# A helical minibinder against a Cupriavidus DUF2795 protein

The starting design was an 86-residue helical minibinder, modelled with its first helix lying against a largely helical face of a DUF2795 domain-containing protein from Cupriavidus. All structures and outcomes described here came from computation, and no affinity was measured.

Target sequence: MTQKQTDQGKSGSSGKGAAQGGKGGEGGREEPSPIDVQKSLKGIDFPATKDDILSRARDGGASEEVMAELEQLPERDYDSPAEISRELGKLH

Starting binder sequence: SALMIMFILPLMEGMAKFKEANKGKKYSNAFLDELQDQEEFIYVFMDVMMGAYMKAGGRAPTDEELISIMETSIKRYLAEVKRRNQ

The predicted pose of the binder on its target:
Amino acid sequence: MTQKQTDQGKSGSSGKGAAQGGKGGEGGREEPSPIDVQKSLKGIDFPATKDDILSRARDGGASEEVMAELEQLPERDYDSPAEISRELGKLH
Amino acid sequence: SALMIMFILPLMEGMAKFKEANKGKKYSNAFLDELQDQEEFIYVFMDVMMGAYMKAGGRAPTDEELISIMETSIKRYLAEVKRRNQ
């Protein structure tokens, strides 16, 4: 019973077999899958501001990890997904 | 993670560019939209894109390169599906 606190709304419930498709909470331990990332980003309409990108990604179900990466984007207009990728590449 | 975002964004861009260049000649837009929702296709794209990225020394691909990467990924995915369905 080492996981009693994990069903306590804090982290864990997103573990394996945990039914929750979309509710990690921390995002630190479970890496979002590529399809989850694609679904969270595919709704962005370009041109987009940083705020537009964050809002659409959040509405698309982006994990905390994905949101944390997008928060690092500079404040500018983005005309395409490639421009976002380019800015994130500069940060790493 | 940053790596997944850095591949998914070029996938979105590449698909948009490919649809524009392809204009329904070989693949319908509906089929291409369906591909974007296939996790196996996404992994194929990531593999092809990584290879292209390494070959170019880390330089971001041009629009023409993205279109080529997308076509290669589609063909490779379809070959995998065909093999599995035999």

On binder helix 1, Ile8 lay against target Pro34, Val37 and Gln38, while Leu9 and Met12 shared a nonpolar patch around target Leu41 and Pro81. From helix 2, Gln36 made a backbone hydrogen bond to target Gln38, and Asp37 paired with target Lys42. Helix 3 covered target Pro34 and Ile35.

Each round applied one or more replacements to the parent sequence, meaning the best binder design up to that point, and was judged against it.

## Helix 1 and its footprint

Round 1 made the replacement M6R, at a methionine that rested on target Leu88 and Gly89. The variant scored far above the starting design and became the parent sequence. Arg6 had no stable partner in this model, but the binder shifted, bringing its Ser1, Leu3 and Met4 to target Glu69, Pro34 and Leu41, respectively. The benefit may have come from this reseating.

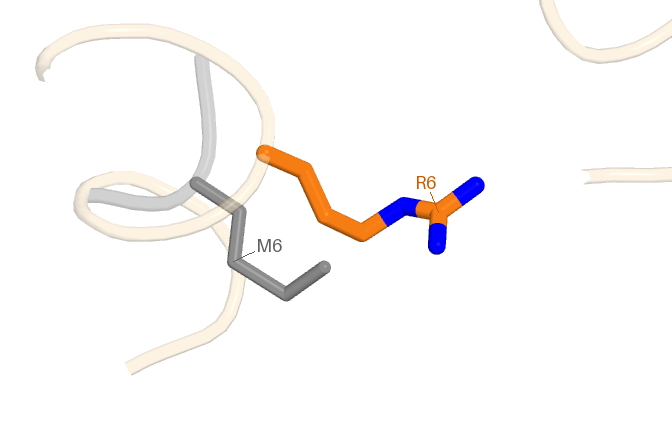
M6R is shown with the old binder laid onto the new pose, the old side chain gray and the new one orange; target residues, blue in close-ups, are too distant to appear here. The close-ups each come from a single predicted structure, whose polar contacts are dashed; the text goes by what most predictions agree on, which may be fewer bonds.

In round 2, M12Y put an aromatic ring where methionine had touched target Leu41 and Pro81. It came out far behind in the prediction and was dropped. The binder could not be placed reliably, which suggested that the rigid, bulky ring was harder to accommodate than a flexible aliphatic chain.

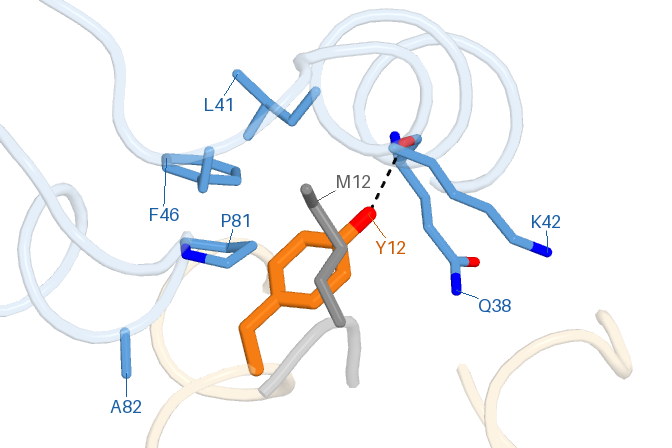
M12Y is shown with target Gln38, Leu41, Lys42 and Pro81.

Round 3 combined S1A, E13G and R84P. Binder Ser1 had a backbone hydrogen bond to target Glu69, Glu13 lay on target Pro81 and Ala82 and bonded to the latter's backbone, and binder Arg84 had no regular partner. The set was expected to reduce affinity greatly and was discarded. Ala1 found a backbone bond to target Glu65, but Gly13 only grazed the target. Glycine and proline both tend to destabilize helices, a plausible cost, although no single replacement could be blamed.

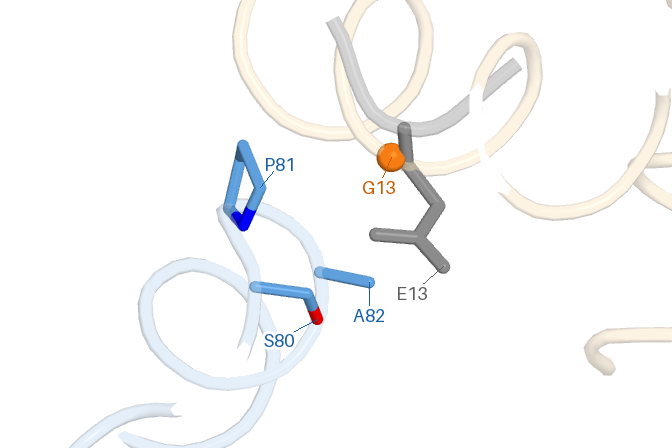
E13G is shown beside target Ser80, Pro81 and Ala82.

Round 4 tested P10Y, at a helix 1 proline that made no lasting target contact in the parent sequence. The replacement was expected to enhance affinity and was carried forward. Tyr10 settled on target Ala82 and Ser85, and the binder shifted again. The ring probably gave these small residues a broad cover, and removing proline may also have steadied the helix.

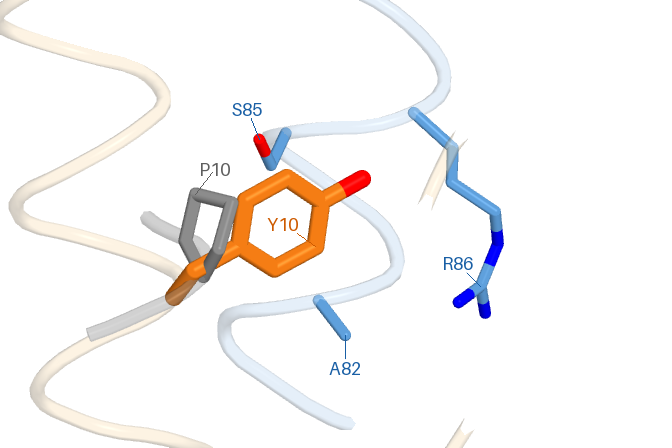
P10Y is shown with target Ala82, Ser85 and Arg86.

## Helices 2 and 3 around target Pro34 and Gln38

M46L, in round 5, changed a helix 3 methionine that by then had no consistent contact with the target. It scored level with the parent sequence and was not kept. Leu46 reached target Pro34 while binder Ile8 lost touch with it, so one contact may simply have offset the other.

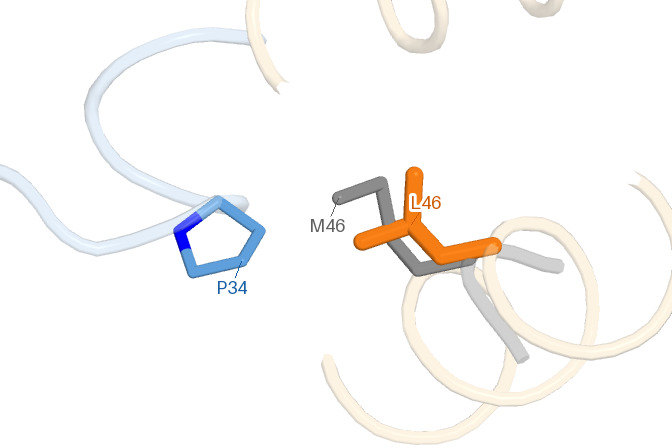
M46L is shown next to target Pro34.

Round 6 brought together L9K, Q36R and Y43H. Binder Leu9 had sat among target Leu41, Pro81, Ile84 and Ser85, Gln36 had bonded to target Gln38, and Tyr43 had covered target Pro34. The variant scored far below the parent sequence and was set aside. No dependable pose emerged. Burying lysine's charge in a nonpolar site was a likely cause, though the other replacements could have contributed.

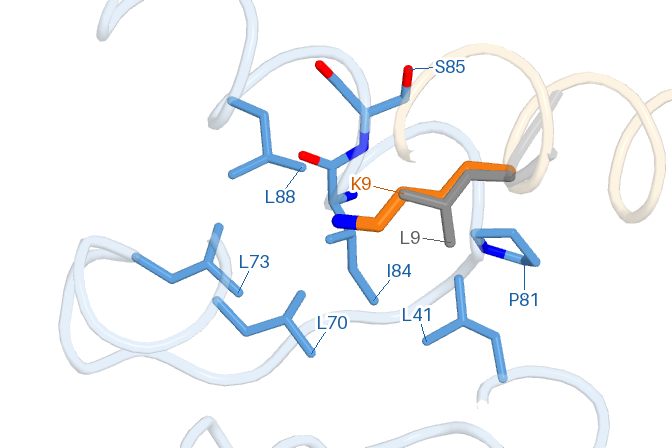
L9K is shown laid onto the earlier design's pose, among target Leu41, Leu70, Pro81, Ile84 and Leu88.

Round 7 tried Y43M alone, at the tyrosine over target Pro34. Predicted affinity was essentially unchanged, and the parent sequence stayed. Met43 touched the same proline despite a shift in pose, implying that this contact did not need an aromatic ring.

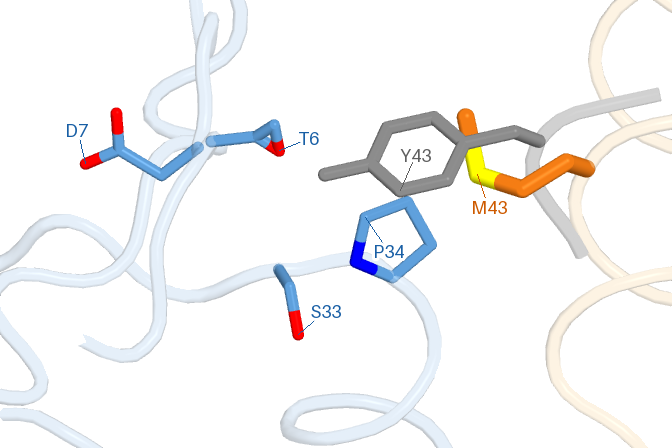
Y43M is shown with target Thr6, Asp7, Ser33 and Pro34.

In round 8, Q36H replaced the glutamine that had a backbone hydrogen bond to target Gln38. The two designs came out about even in the prediction, and histidine was not adopted. His36 preserved that bond and added packing and further hydrogen bonding with the same residue. Such polar contacts may only have repaid the cost of displacing water.

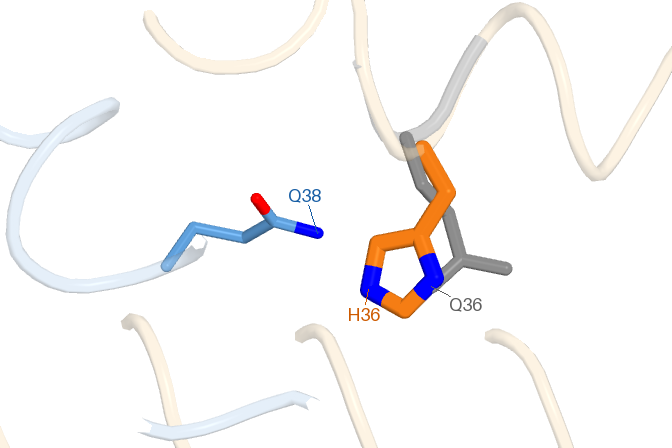
Q36H is shown beside target Gln38, with the old binder laid onto the new pose.

## The middle of helix 1 and its flanks

Round 9 combined M4R, R6I and E13D. Binder Met4 had touched target Pro34, and Glu13 target Pro81 and Ala82. In the current parent sequence, Arg6 lay along target Ser85, Leu88 and Gly89, hydrogen bonding to the serine. The set was expected neither to help nor to hurt and was not retained. Arg4 formed a salt bridge with target Glu31 and bonded to the backbone of target Pro32, whereas Ile6 covered less surface and Asp13 lost the bond to target Ala82. Gains and losses may have cancelled.

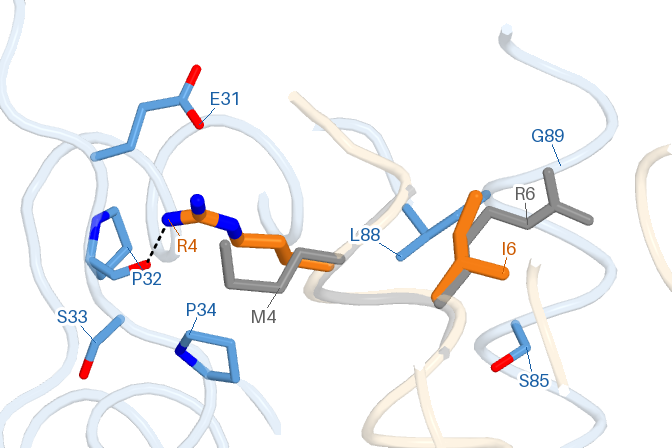
M4R and R6I are shown with target Glu31, Pro32, Pro34, Ser85 and Leu88.

Round 10 joined L9K with the loop replacements Q38F and A60V. Leu9 had occupied the site between target Leu41 and Ile84, the binder's own Gln38 had no settled contact, and Ala60 had touched target Arg86. Expected to be a much weaker binder, the variant was dropped. It had no reliable placement, and the lysine it shared with round 6 was again the main suspect.

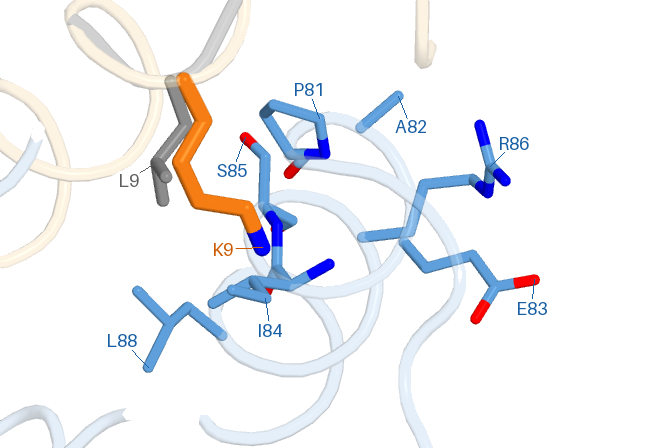
L9K is shown laid onto the earlier design's pose, near target Pro81, Ile84, Ser85 and Leu88.

In round 11 the replacements were A2Q, M12R and E13L. Binder Ala2 had touched target His92, Met12 target Leu41 and Pro81, and Glu13 target Pro81 and Ala82. The prediction put this variant far behind, leaving the parent sequence in place. Gln2 kept its contact, but Arg12 left the nonpolar patch to bond with the backbone of target Lys42, and Leu13 lost target Ala82. Either loss could have mattered.

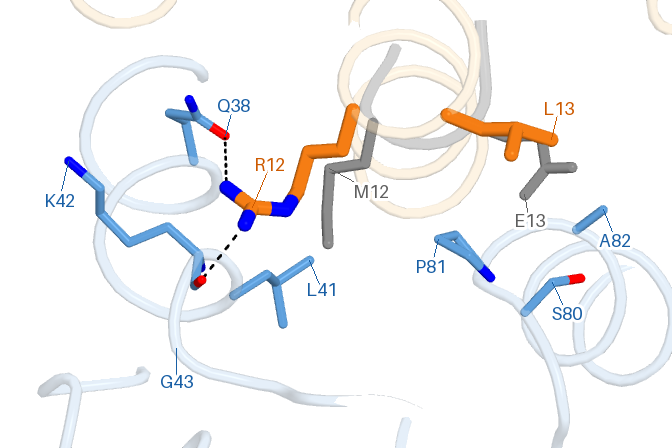
M12R and E13L are shown with target Leu41, Lys42, Pro81 and Ala82.

Round 12 used L9F to enlarge the residue surrounded by target Leu41, Pro81, Ile84 and Ser85. It scored about the same as the parent sequence, so leucine remained. Phe9 gave up target Ser85 but reached target Ile44, Leu70 and Leu88. The pocket apparently had room for a larger hydrophobic group without rewarding it.

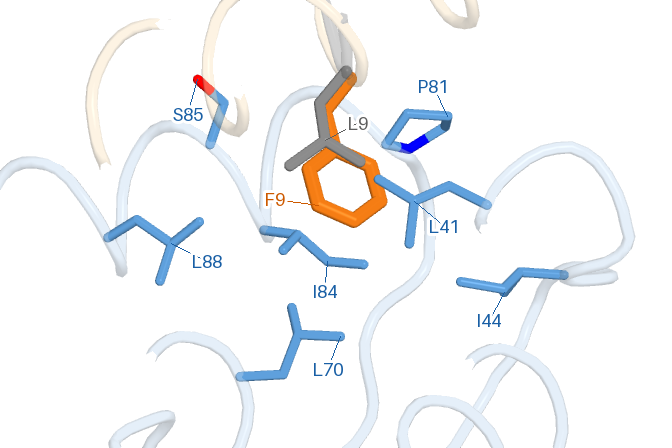
L9F is shown among target Leu41, Ile44, Leu70, Pro81, Ile84 and Leu88.

Round 13 combined M12L, K19T and Y43M. Binder Met12 had rested on target Leu41 and Pro81, Tyr43 on target Pro34, and Lys19 had no persistent partner. The variant came out ahead in the prediction and became the parent sequence. Leu12 added packing against target Lys42, while Thr19 and Met43 changed no contacts. Because Y43M alone had been neutral, a snugger fit of leucine was a reasonable explanation, though an effect of K19T could not be excluded.

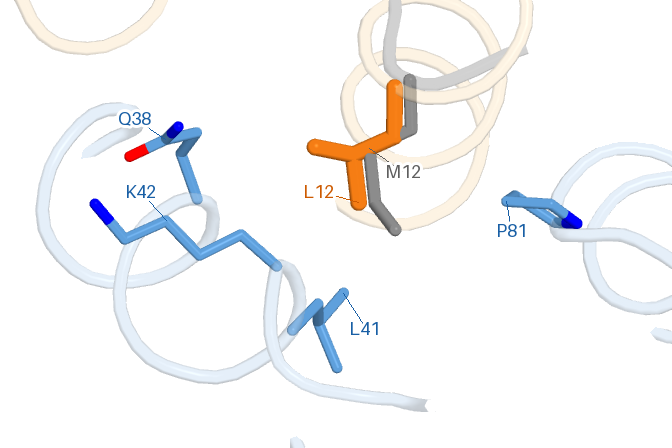
M12L is shown with target Gln38, Leu41, Lys42 and Pro81.

With L9E, round 14 placed an acid where leucine had met target Leu41, Pro81, Ile84 and Ser85. This was expected to hurt binding severely and was rejected. The model found no convincing pose. Taken with the lysine variants, this single replacement suggested that the pocket disfavored charge of either sign.

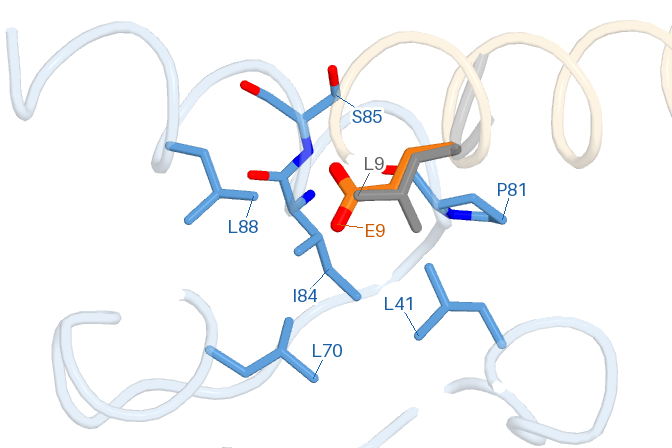
L9E is shown laid onto the earlier design's pose, among target Leu41, Leu70, Pro81 and Ile84.

Round 15 tested Y10F, L12Y and I42V. Binder Tyr10 had covered target Ala82 and Ser85; Leu12, target Leu41, Lys42 and Pro81; and Ile42, target Pro34, Ile35 and Gln38. The variant scored below the parent sequence and was not kept. All three positions held their partners, and Tyr12 added hydrogen bonds to target Gln38, but binder Ile8 and Ala60 lost target Pro34 and Arg86, respectively. As in round 2, tyrosine at position 12 may have disturbed the seating, although here its effect was not isolated.

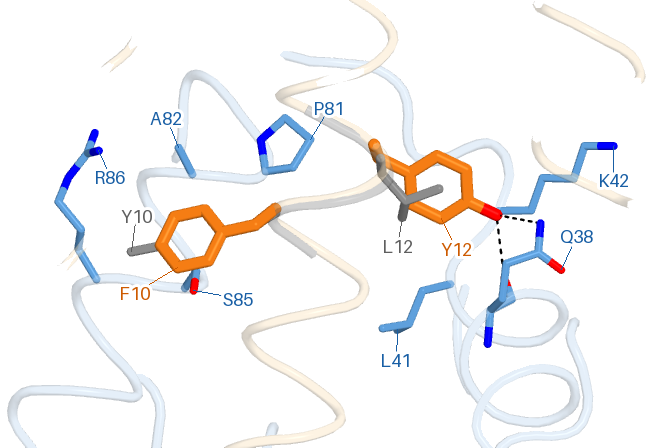
L12Y and Y10F are shown with target Gln38, Leu41, Lys42, Pro81, Ala82 and Ser85.

## The amino terminus and the adjoining helical turns

Round 16 made the replacement S1T, at a serine that only brushed target Glu65. The variant came out far behind in the prediction and was discarded. Thr1 packed against that glutamate and hydrogen bonded to it, and binder Ile5 gained target Leu88. These contacts did not explain the result.

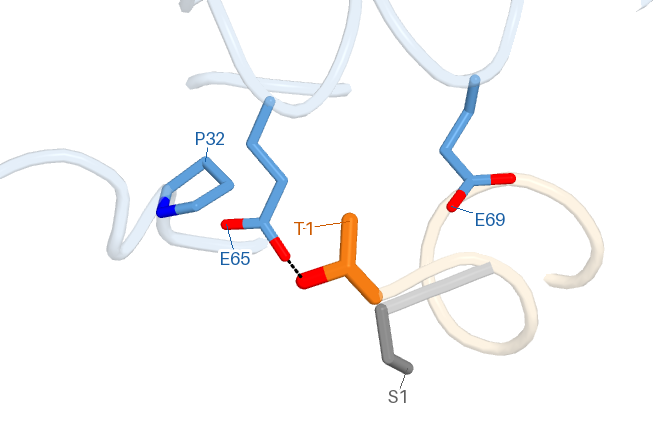
S1T is shown with target Pro32, Glu65 and Glu69.

Round 17 combined A2K, M4V and M43Y. Binder Ala2 had been in marginal contact with target Glu69 and His92, while Met4 and Met43 both touched target Pro34. Expected affinity stayed about the same, and the parent sequence was retained. Lys2 lay more fully against its neighbors, and Val4 and Tyr43 both maintained contact with the proline. These positions appeared to accept varied side chains.

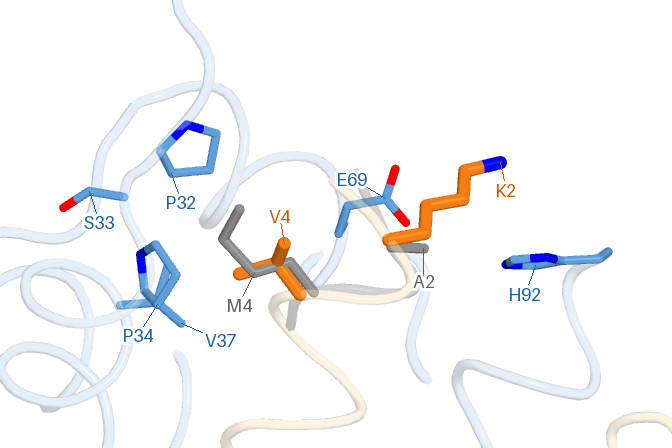
M4V and A2K are shown with target Pro34, Val37, Glu69 and His92.

Round 18 introduced R6L, I8L and L12N. Binder Arg6 had spanned target Ser85, Leu88 and Gly89; Ile8, target Pro34, Val37 and Gln38; and Leu12, target Leu41, Lys42 and Pro81. The variant was expected to be a far weaker binder and was dropped. Leu8 kept its partners, but Leu6 touched only target Ser85, and Asn12 traded its packing for a hydrogen bond to target Gln38. Binder Leu9 and Tyr10 also lost contacts, so a loosening of the nonpolar center was plausible, without pointing to one replacement.

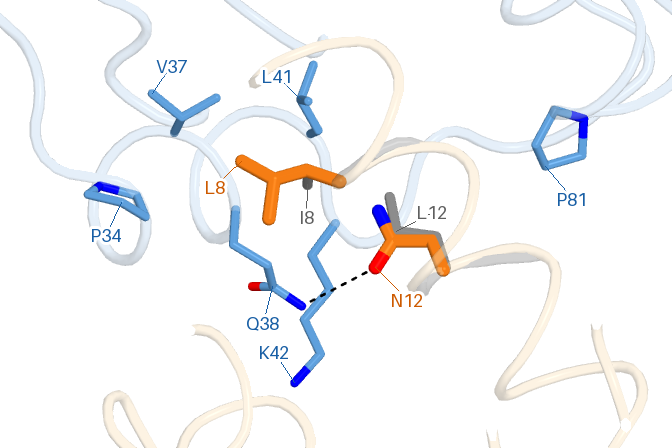
I8L and L12N are shown with target Pro34, Val37, Gln38, Leu41, Lys42 and Pro81.

## The interface as a whole

The best design was the one from round 13, carrying M6R, P10Y, M12L, K19T and Y43M. It scored far above the starting design, and its interface was predicted with confidence.

Final binder sequence: SALMIRFILYLLEGMAKFTEANKGKKYSNAFLDELQDQEEFIMVFMDVMMGAYMKAGGRAPTDEELISIMETSIKRYLAEVKRRNQ

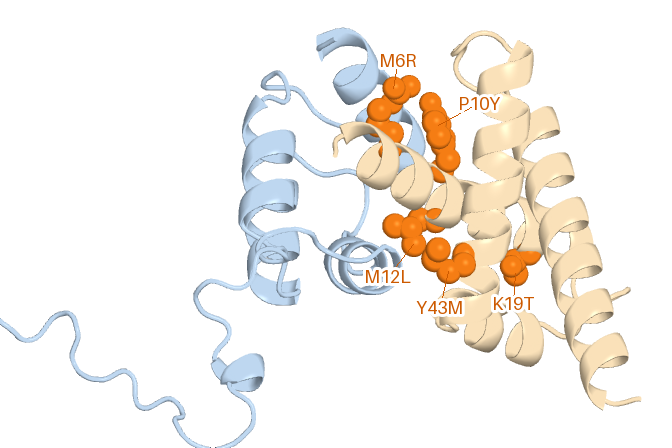
The final complex is shown with the target pale blue, the binder pale orange and the side chains that differ from the start as orange spheres.

The predictions favored a binder whose first helix presented hydrophobic side chains to target Leu41, Pro81 and Ile84. Binder position 9 accepted leucine or phenylalanine, and position 12 suited leucine or methionine. Beside them, tyrosine was preferred to proline at position 10, over target Ala82 and Ser85. Arginine was preferred to methionine at position 6, although isoleucine was tolerated in one combination. Designs that held their ground also kept an acidic residue at position 13.

Around this center, binder Ile8 and Ile42 covered the target surface from Pro34 to Gln38, and binder Asp37 paired with target Lys42, though none was tested alone. Binder positions 2, 4, 36, 43 and 46 tolerated change, and added contacts there brought no clear predicted gain.

The models argued against charge at position 9, tyrosine at position 12 and, for unexplained reasons, threonine in place of Ser1. On the less direct evidence of combined replacements, they also disfavored arginine or asparagine at position 12 and helix-breaking residues within the helices. Overall, the predictions favored preserving the nonpolar center over adding hydrogen bonds around it.